# Mutating a nanobody against UPF0102 protein DCY07_01960

An arginine sits in a loop just past the end of a helix in our target, the UPF0102 protein DCY07_01960 from Alphaproteobacteria. Its side chain offers both a charged tip and a long hydrocarbon stem. All structures and binding outcomes described here are computed rather than measured.

Target sequence: MSKQAPHRTTRQKRGLLSYRRGHIAEFQCRIALWLKGYRIIAARYKTHQGEIDLIATRGNTLAFIEVKARRDQLAAAEAVTEAQKARLARTGNLFLARQRGFSRFTIRFDCMIVLPWRWPIHIENAFSPPTI

Starting nanobody: QVQLVESGGGLVQPGGSLRLSCAASGFILSLYDVNWYRQVPGQGLEWVTSIDPDGDTEYADSVKGRFTVSRDNPKSTVSLQMNSLKPEDTGVYYCMALNPDLDPFAHWGQGTQVTVSS

This is the structural model for those sequences.
Amino acid sequence: MSKQAPHRTTRQKRGLLSYRRGHIAEFQCRIALWLKGYRIIAARYKTHQGEIDLIATRGNTLAFIEVKARRDQLAAAEAVTEAQKARLARTGNLFLARQRGFSRFTIRFDCMIVLPWRWPIHIENAFSPPTI
Amino acid sequence: QVQLVESGGGLVQPGGSLRLSCAASGFILSLYDVNWYRQVPGQGLEWVTSIDPDGDTEYADSVKGRFTVSRDNPKSTVSLQMNSLKPEDTGVYYCMALNPDLDPFAHWGQGTQVTVSS
Repeated sequence: MSKQAPHRTTRQKRGLLSYRRGHIAEFQCRIALWLKGYRIIAARYKTHQGEIDLIATRGNTLAFIEVKARRDQLAAAEAVTEAQKARLARTGNLFLARQRGFSRFTIRFDCMIVLPWRWPIHIENAFSPPTI
Repeated sequence: QVQLVESGGGLVQPGGSLRLSCAASGFILSLYDVNWYRQVPGQGLEWVTSIDPDGDTEYADSVKGRFTVSRDNPKSTVSLQMNSLKPEDTGVYYCMALNPDLDPFAHWGQGTQVTVSS
């Protein structure tokens, strides 16, 4: 006569929730982009120069996209530092060098803001790259 | 090291012409694919034209018939002849060079301002 369910630690549940939130924000952005007619070229594009959260195209536009999960829109806009912009630009340059077909696209650096209980906000041309 | 320098920008009246140049410092630009972009206030870096090492060219619809890109191999430069300029052509013009076999980076110049104003 034995009937016991296994227990999980609180630490494991907390880690899974944090991981799930990060994936939910990115997933919402991918859906929002798809509904706007974008094609996702890459997610979490990593190099030794840095990482780009999303790379997407629509028509002849190529967008390098930073995803921010924030409590409000102002905090998200203030979170992108000059160092982050430079790292994003260097990573985008490496992508262009390796993927010649995209050099003929219009290039944008966008931000997508994920707020509680709202659809993602897509800010096109959220910043210009620093001196290249 | 690799550097690109754009020149030839300036203020011009509508209908006028300008010739931009893109010159490499320390390397032979004719071995590279060269692209011109422009950044119009409030917009992204808009592709304008391309020329490959073999001399094949392509143009954005907005400039086709007005702009001509060319290569001067003896001088290791690429030029952009811009005719029949419109206020909509105002912006900072950048050249960008690619050769993935020689260089893992796309290399950009610092840009040159073109202003078309009446």

Numbering is sequential along each chain and follows no antibody scheme. The arginine is target R100, which initially forms a salt bridge with binder D33 in CDR1. The binder's CDR3 lies against the target helix carrying N93 and A97, while its framework meets the target strand at I107. Each variant is compared with the baseline, meaning the best design so far.

## N35→R

This CDR1 mutation is computed to be about neutral, and the starting design remains the baseline. The asparagine only grazes target S103, whereas the longer arginine rests against it. Closer contact with this small polar residue brings no evident benefit.

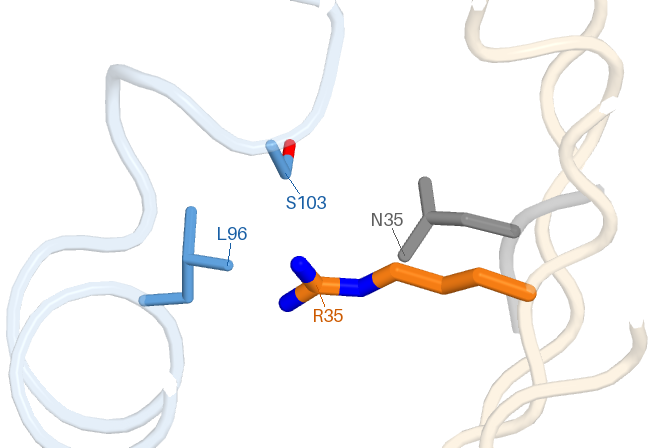
Binder N35→R near target L96 and S103, with the old side chain gray, the new one orange and target residues blue. Each close-up shows one of several predicted models, with close polar atoms joined by dashes; the text goes by what most predictions agree on, which may be fewer bonds.

## L98→Y

Tyrosine at this CDR3 position is disfavored by the calculation, so leucine stays. Both side chains sit against target A97, and tyrosine also reaches target S103. The added contact does not explain the decline, though a rigid ring may fit beside the helix less comfortably than a branched aliphatic chain.

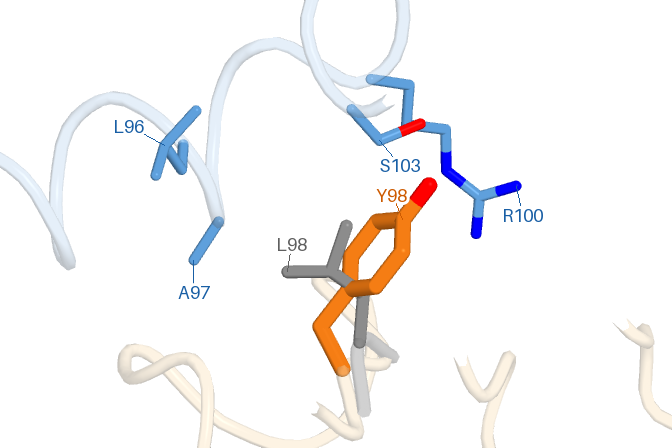
Binder L98→Y with target L96, A97, R100 and S103.

## N99→R

This CDR3 variant is a better predicted binder and becomes the baseline. The asparagine brushes target R100, while the new arginine makes no lasting contact with the target. Direct contacts cannot account for the gain; an effect on loop conformation is one possibility.

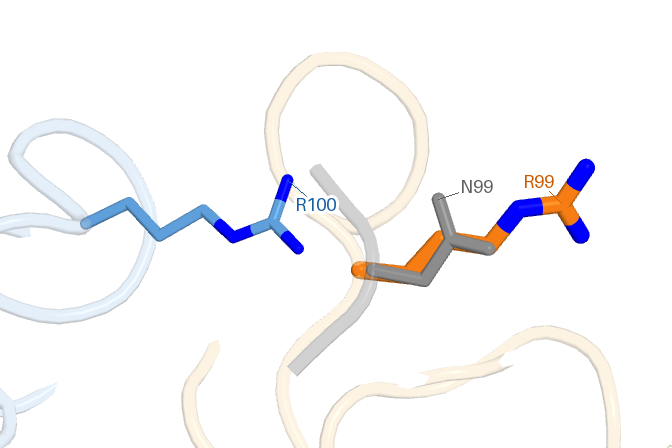
Binder N99→R with target R100.

## L98→G

The calculation strongly disfavors glycine here, and the mutation is dropped. Removing the side chain removes its contact with target A97. Binder P100 now meets that alanine, but framework W108 loses its packing against target I107 and I132. Leucine plausibly both fills space and steadies a loop that glycine leaves too flexible.

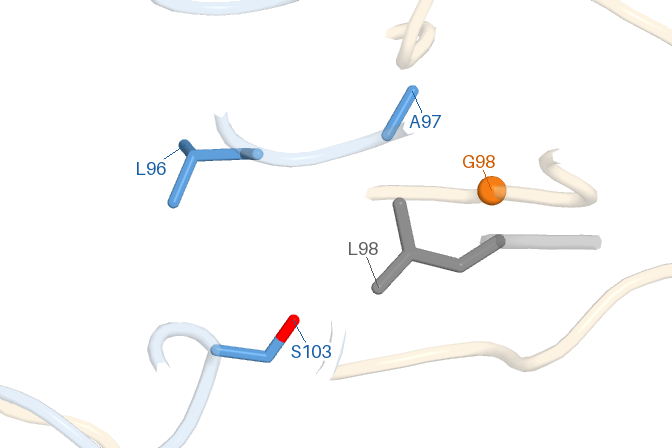
Binder L98→G with target L96, A97 and S103.

## D52→Y

Predicted binding is essentially unchanged by this CDR2 mutation, so the baseline stands. The aspartate has no stable target partner, and tyrosine only skims target R104. Elsewhere, binder L45 stops packing against target I107. The ring appears too peripheral to bury much surface.

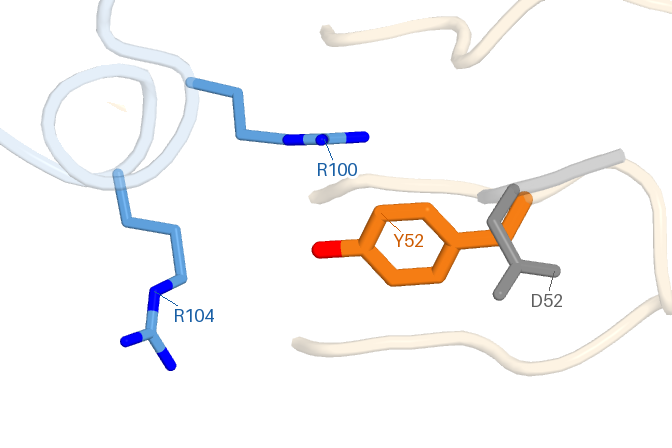
Binder D52→Y with target R100 and R104.

## L98→H

Histidine comes out about level with the baseline in the calculation and is not kept. It trades leucine's contact with target A97 for one with target R100. Binder A106 gains a backbone hydrogen bond to target N93 and packing against target A97, and binder P100 reaches target R98, while binder W108 loses target I107. These gains and losses may roughly cancel.

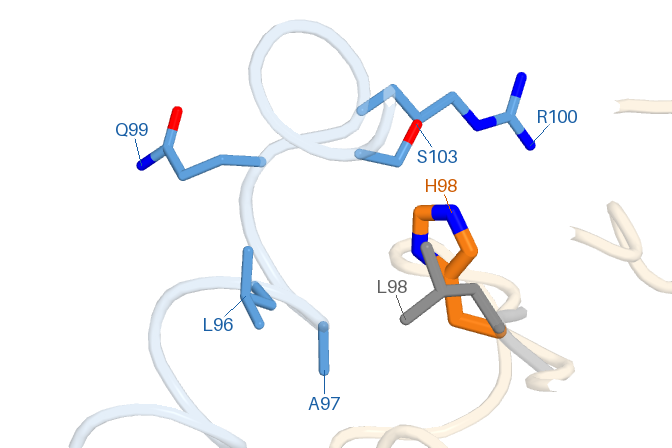
Binder L98→H with target L96, A97, Q99, R100 and S103.

## N35→G and L98→F

Together these mutations give a much poorer predicted binder, and neither is retained. Glycine gives up the faint CDR1 contact with target S103. Phenylalanine lies against target R100 and S103 instead of A97, and binder L45 picks up target P129. Losing the helix contact may hurt, but the two mutations' effects cannot be separated.

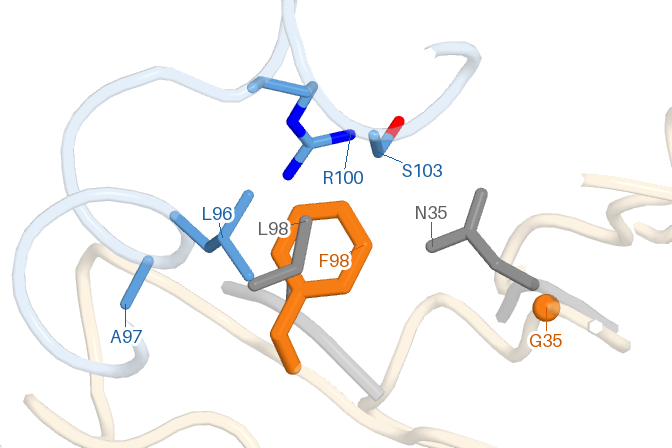
Binder N35→G and L98→F with target L96, A97, R100 and S103.

## P100→E

This CDR3 mutation is computed to be unfavorable, leaving proline in place. Glutamate lies against target R100, as proline does, but forms no salt bridge despite the opposite charges. Binder L45 also loses its packing with target I107. A carboxylate that is partly shielded from water without pairing may be a net cost.

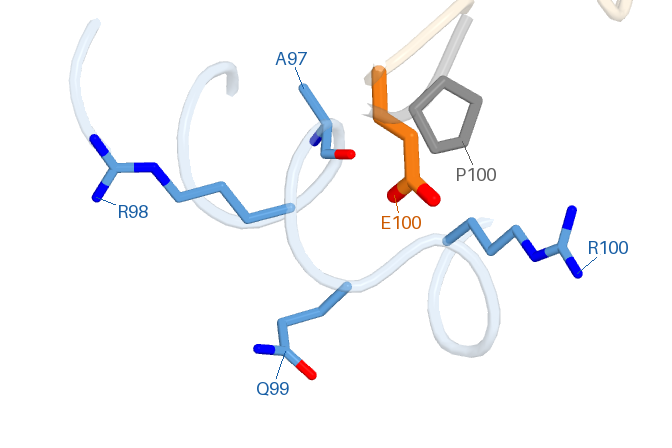
Binder P100→E with target A97, R98, Q99 and R100.

## P104→Y

The calculation is largely indifferent to this CDR3 mutation, and the baseline holds. Proline lightly touches target N93, L94 and A97; tyrosine is just as tentative with target Q49 and L94. Binder L45 gains target P129 as binder W108 loses target I132. The larger side chain seems to find no snug site.

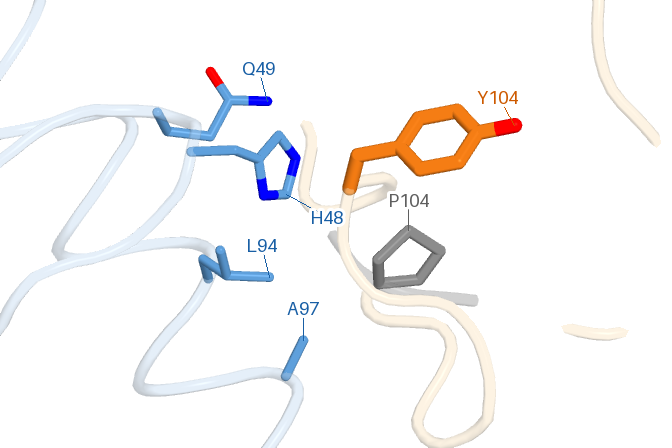
Binder P104→Y with target H48, Q49, L94 and A97.

## P53→T and F105→S

This pair is favored by the calculation, and both join N99→R in the baseline. Binder position 53, in CDR2, has no persistent target contact before or after. In CDR3, phenylalanine's packing against target Q49 gives way to a serine that just reaches target A97.

Binder L98 adds target L96 and binder L45 adds target P129, although binder W108 loses target I132. A smaller residue may let CDR3 settle against the helix, but neither mutation can be credited alone.

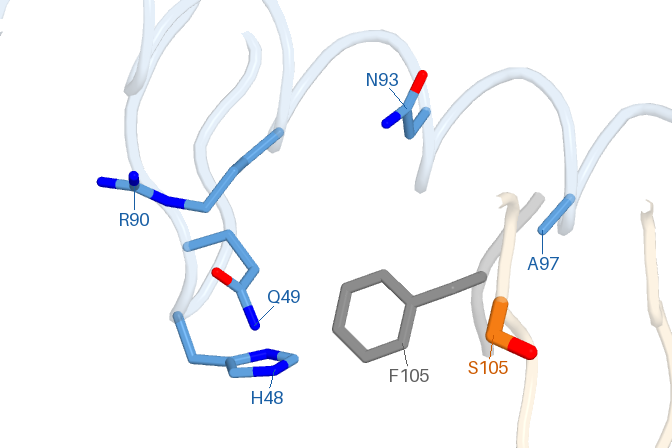
Binder F105→S with target H48, Q49, R90, N93 and A97.

## D33→S and D54→E

The combination is computed to be strongly unfavorable and is discarded. Serine cannot keep the salt bridge between binder D33 and target R100, while neither acid at CDR2 position 54 engages the target steadily. The lost charge pair is the likelier cause on this baseline, though no variant isolates it.

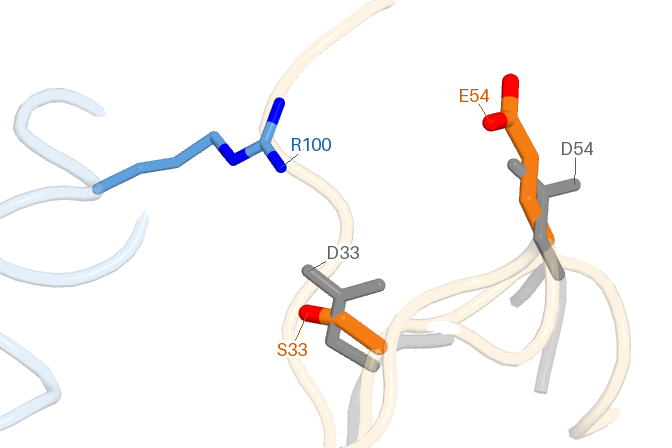
Binder D33→S and D54→E with target R100.

## L98→Y and S105→V

This variant is a far poorer predicted binder, so the baseline is unchanged. Leucine's close fit against target L96 and A97 becomes a glancing contact between tyrosine and target A97 and R100. Valine grazes target N93 where serine grazes target A97. Binder P100 gains target A97, and binder W108 loses target I107. The result agrees with L98→Y alone, but valine may add to the penalty.

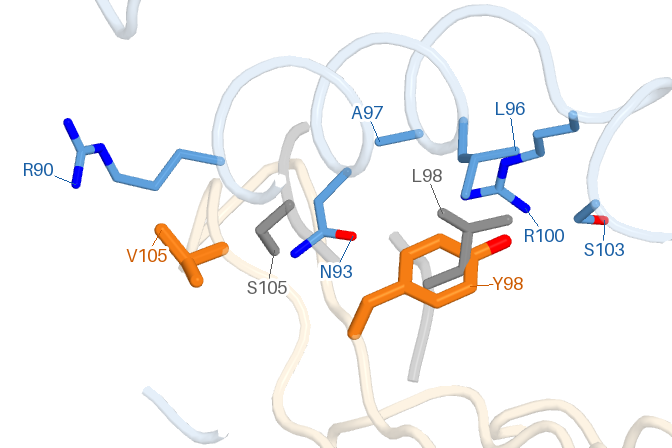
Binder L98→Y and S105→V with target R90, N93, L96, A97, R100 and S103.

## P100→Y

Tyrosine here is computed to be favorable and enters the baseline. Proline rests only on target R100, whereas tyrosine spans target A97 and R100. An aromatic face is well suited to covering an alanine methyl and an arginine side chain, which may explain the gain. The salt bridge from binder D33 to target R100 disappears, so that pairing seems dispensable in this setting.

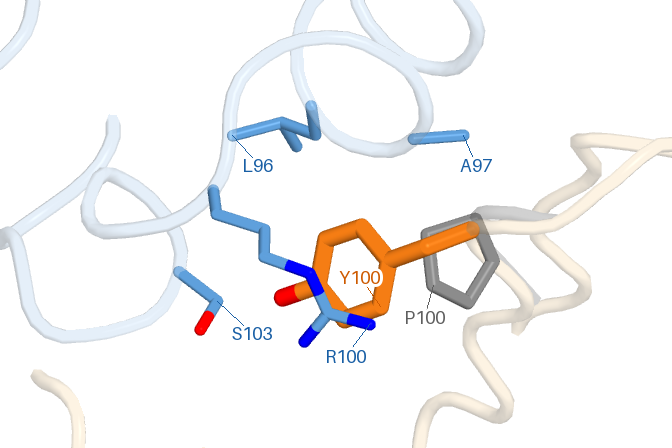
Binder P100→Y with target L96, A97, R100 and S103.

## Y100→F and S105→Y

The calculation disfavors this pair, and both mutations are set aside. Phenylalanine keeps the contacts with target A97 and R100, and the new tyrosine, like serine, hardly meets target A97. The contacts offer no explanation. Either the missing hydroxyl at binder position 100 or the added bulk at 105 could be responsible.

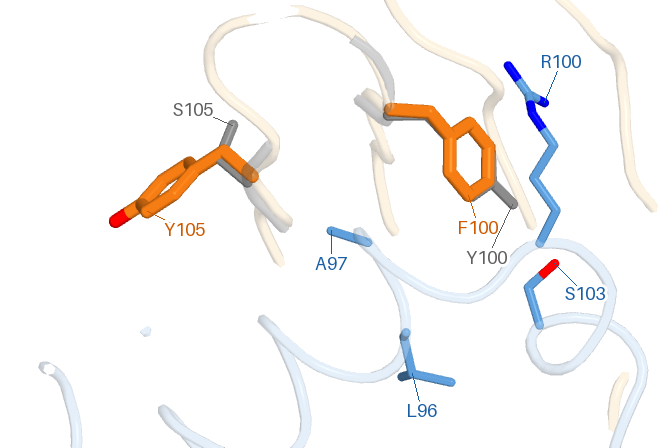
Binder Y100→F and S105→Y with target L96, A97, R100 and S103.

## A106→Q

Glutamine at this CDR3 position makes a much poorer predicted binder, so alanine stays. Both residues sit against target N93, and the unchanged partner leaves the drop unexplained. Space may be tight here, since binder W108 hydrogen-bonds to the same asparagine.

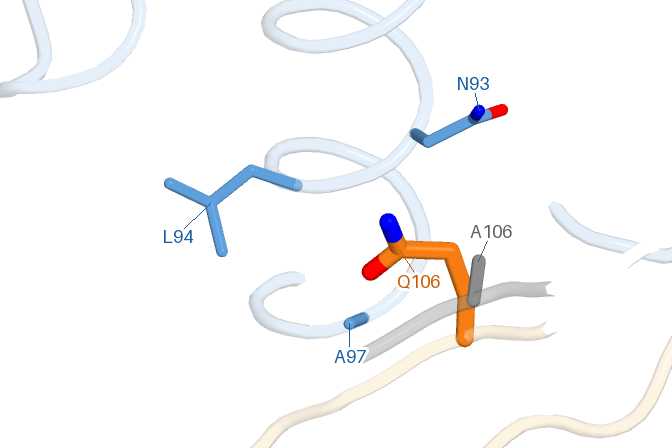
Binder A106→Q with target N93, L94 and A97.

## P104→N

This mutation is roughly neutral in the calculation and is not adopted. In the current baseline, proline nestles against target A97 and R98, while asparagine holds no consistent contact. Those proline contacts may therefore contribute little.

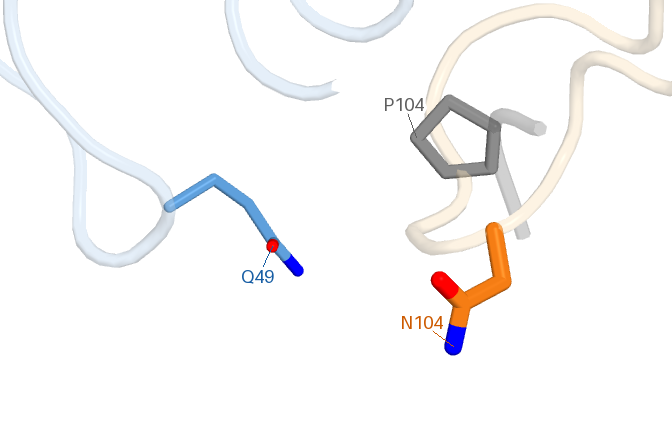
Binder P104→N with target Q49, the old binder overlaid on the new pose.

## P104→F

Phenylalanine is disfavored by the calculation, and proline is retained. As with asparagine, the contacts with target A97 and R98 vanish without replacement, so their loss alone cannot explain the result. An exposed hydrophobic ring may be costly. Tyrosine's neutral result is compatible with that idea, since it is more polar and comes on an earlier baseline.

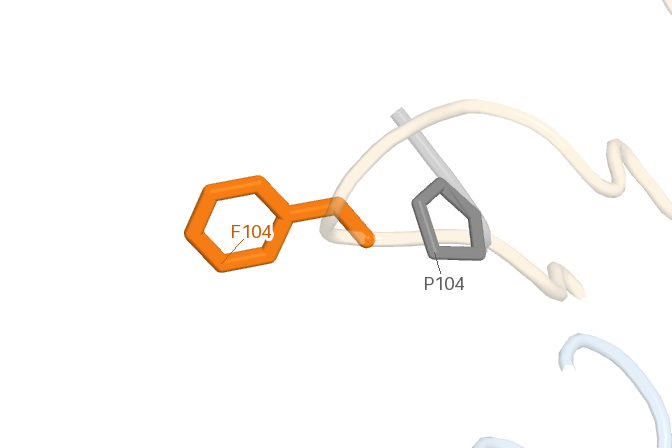
Binder P104→F, with the old binder overlaid on the new pose and no target residue close enough to draw.

## The resulting design

The best design overall carries P53→T, N99→R, P100→Y and F105→S. It is a far better predicted binder than the starting nanobody, and its interface is modelled with confidence.

Final sequence: QVQLVESGGGLVQPGGSLRLSCAASGFILSLYDVNWYRQVPGQGLEWVTSIDTDGDTEYADSVKGRFTVSRDNPKSTVSLQMNSLKPEDTGVYYCMALRYDLDPSAHWGQGTQVTVSS

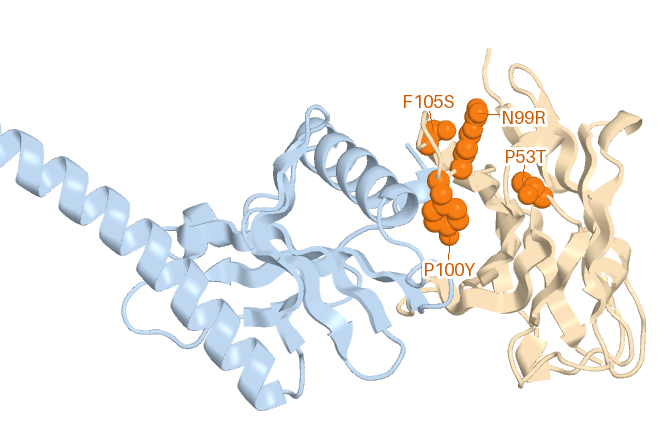
The final complex, with the target pale blue, the binder pale orange and side chains that differ from the start as orange spheres.

## What this target wants from a binder

The predictions favor a pose that uses the framework extensively. Binder L45 pairs its backbone with target I107 and packs against target I107 and P129. Binder Y37 and W108 also cover that isoleucine, hydrogen-bonding respectively to the backbone of target S103 and to target N93. The backbones of binder G42 and G44 hydrogen-bond to target N125. Target R104 lies against binder W47 and forms a salt bridge with E58 in CDR2. These binder positions are never varied, so their tolerance is unknown.

In CDR3, the calculation favors leucine at 98 against target L96 and A97, tyrosine at 100 across target A97 and R100, and a small alanine at 106 beside target N93. It also favors arginine at binder position 99, and threonine at 53 together with serine at 105, although these make little or no direct contact.

The predictions argue against glycine or a large aromatic at binder position 98, where histidine is tolerated, and against glutamate at 100, phenylalanine at 104 and glutamine at 106. Keeping binder D33 and D54 is prudent, because changing them together is computed to be very costly, even though the final model lacks the D33 salt bridge.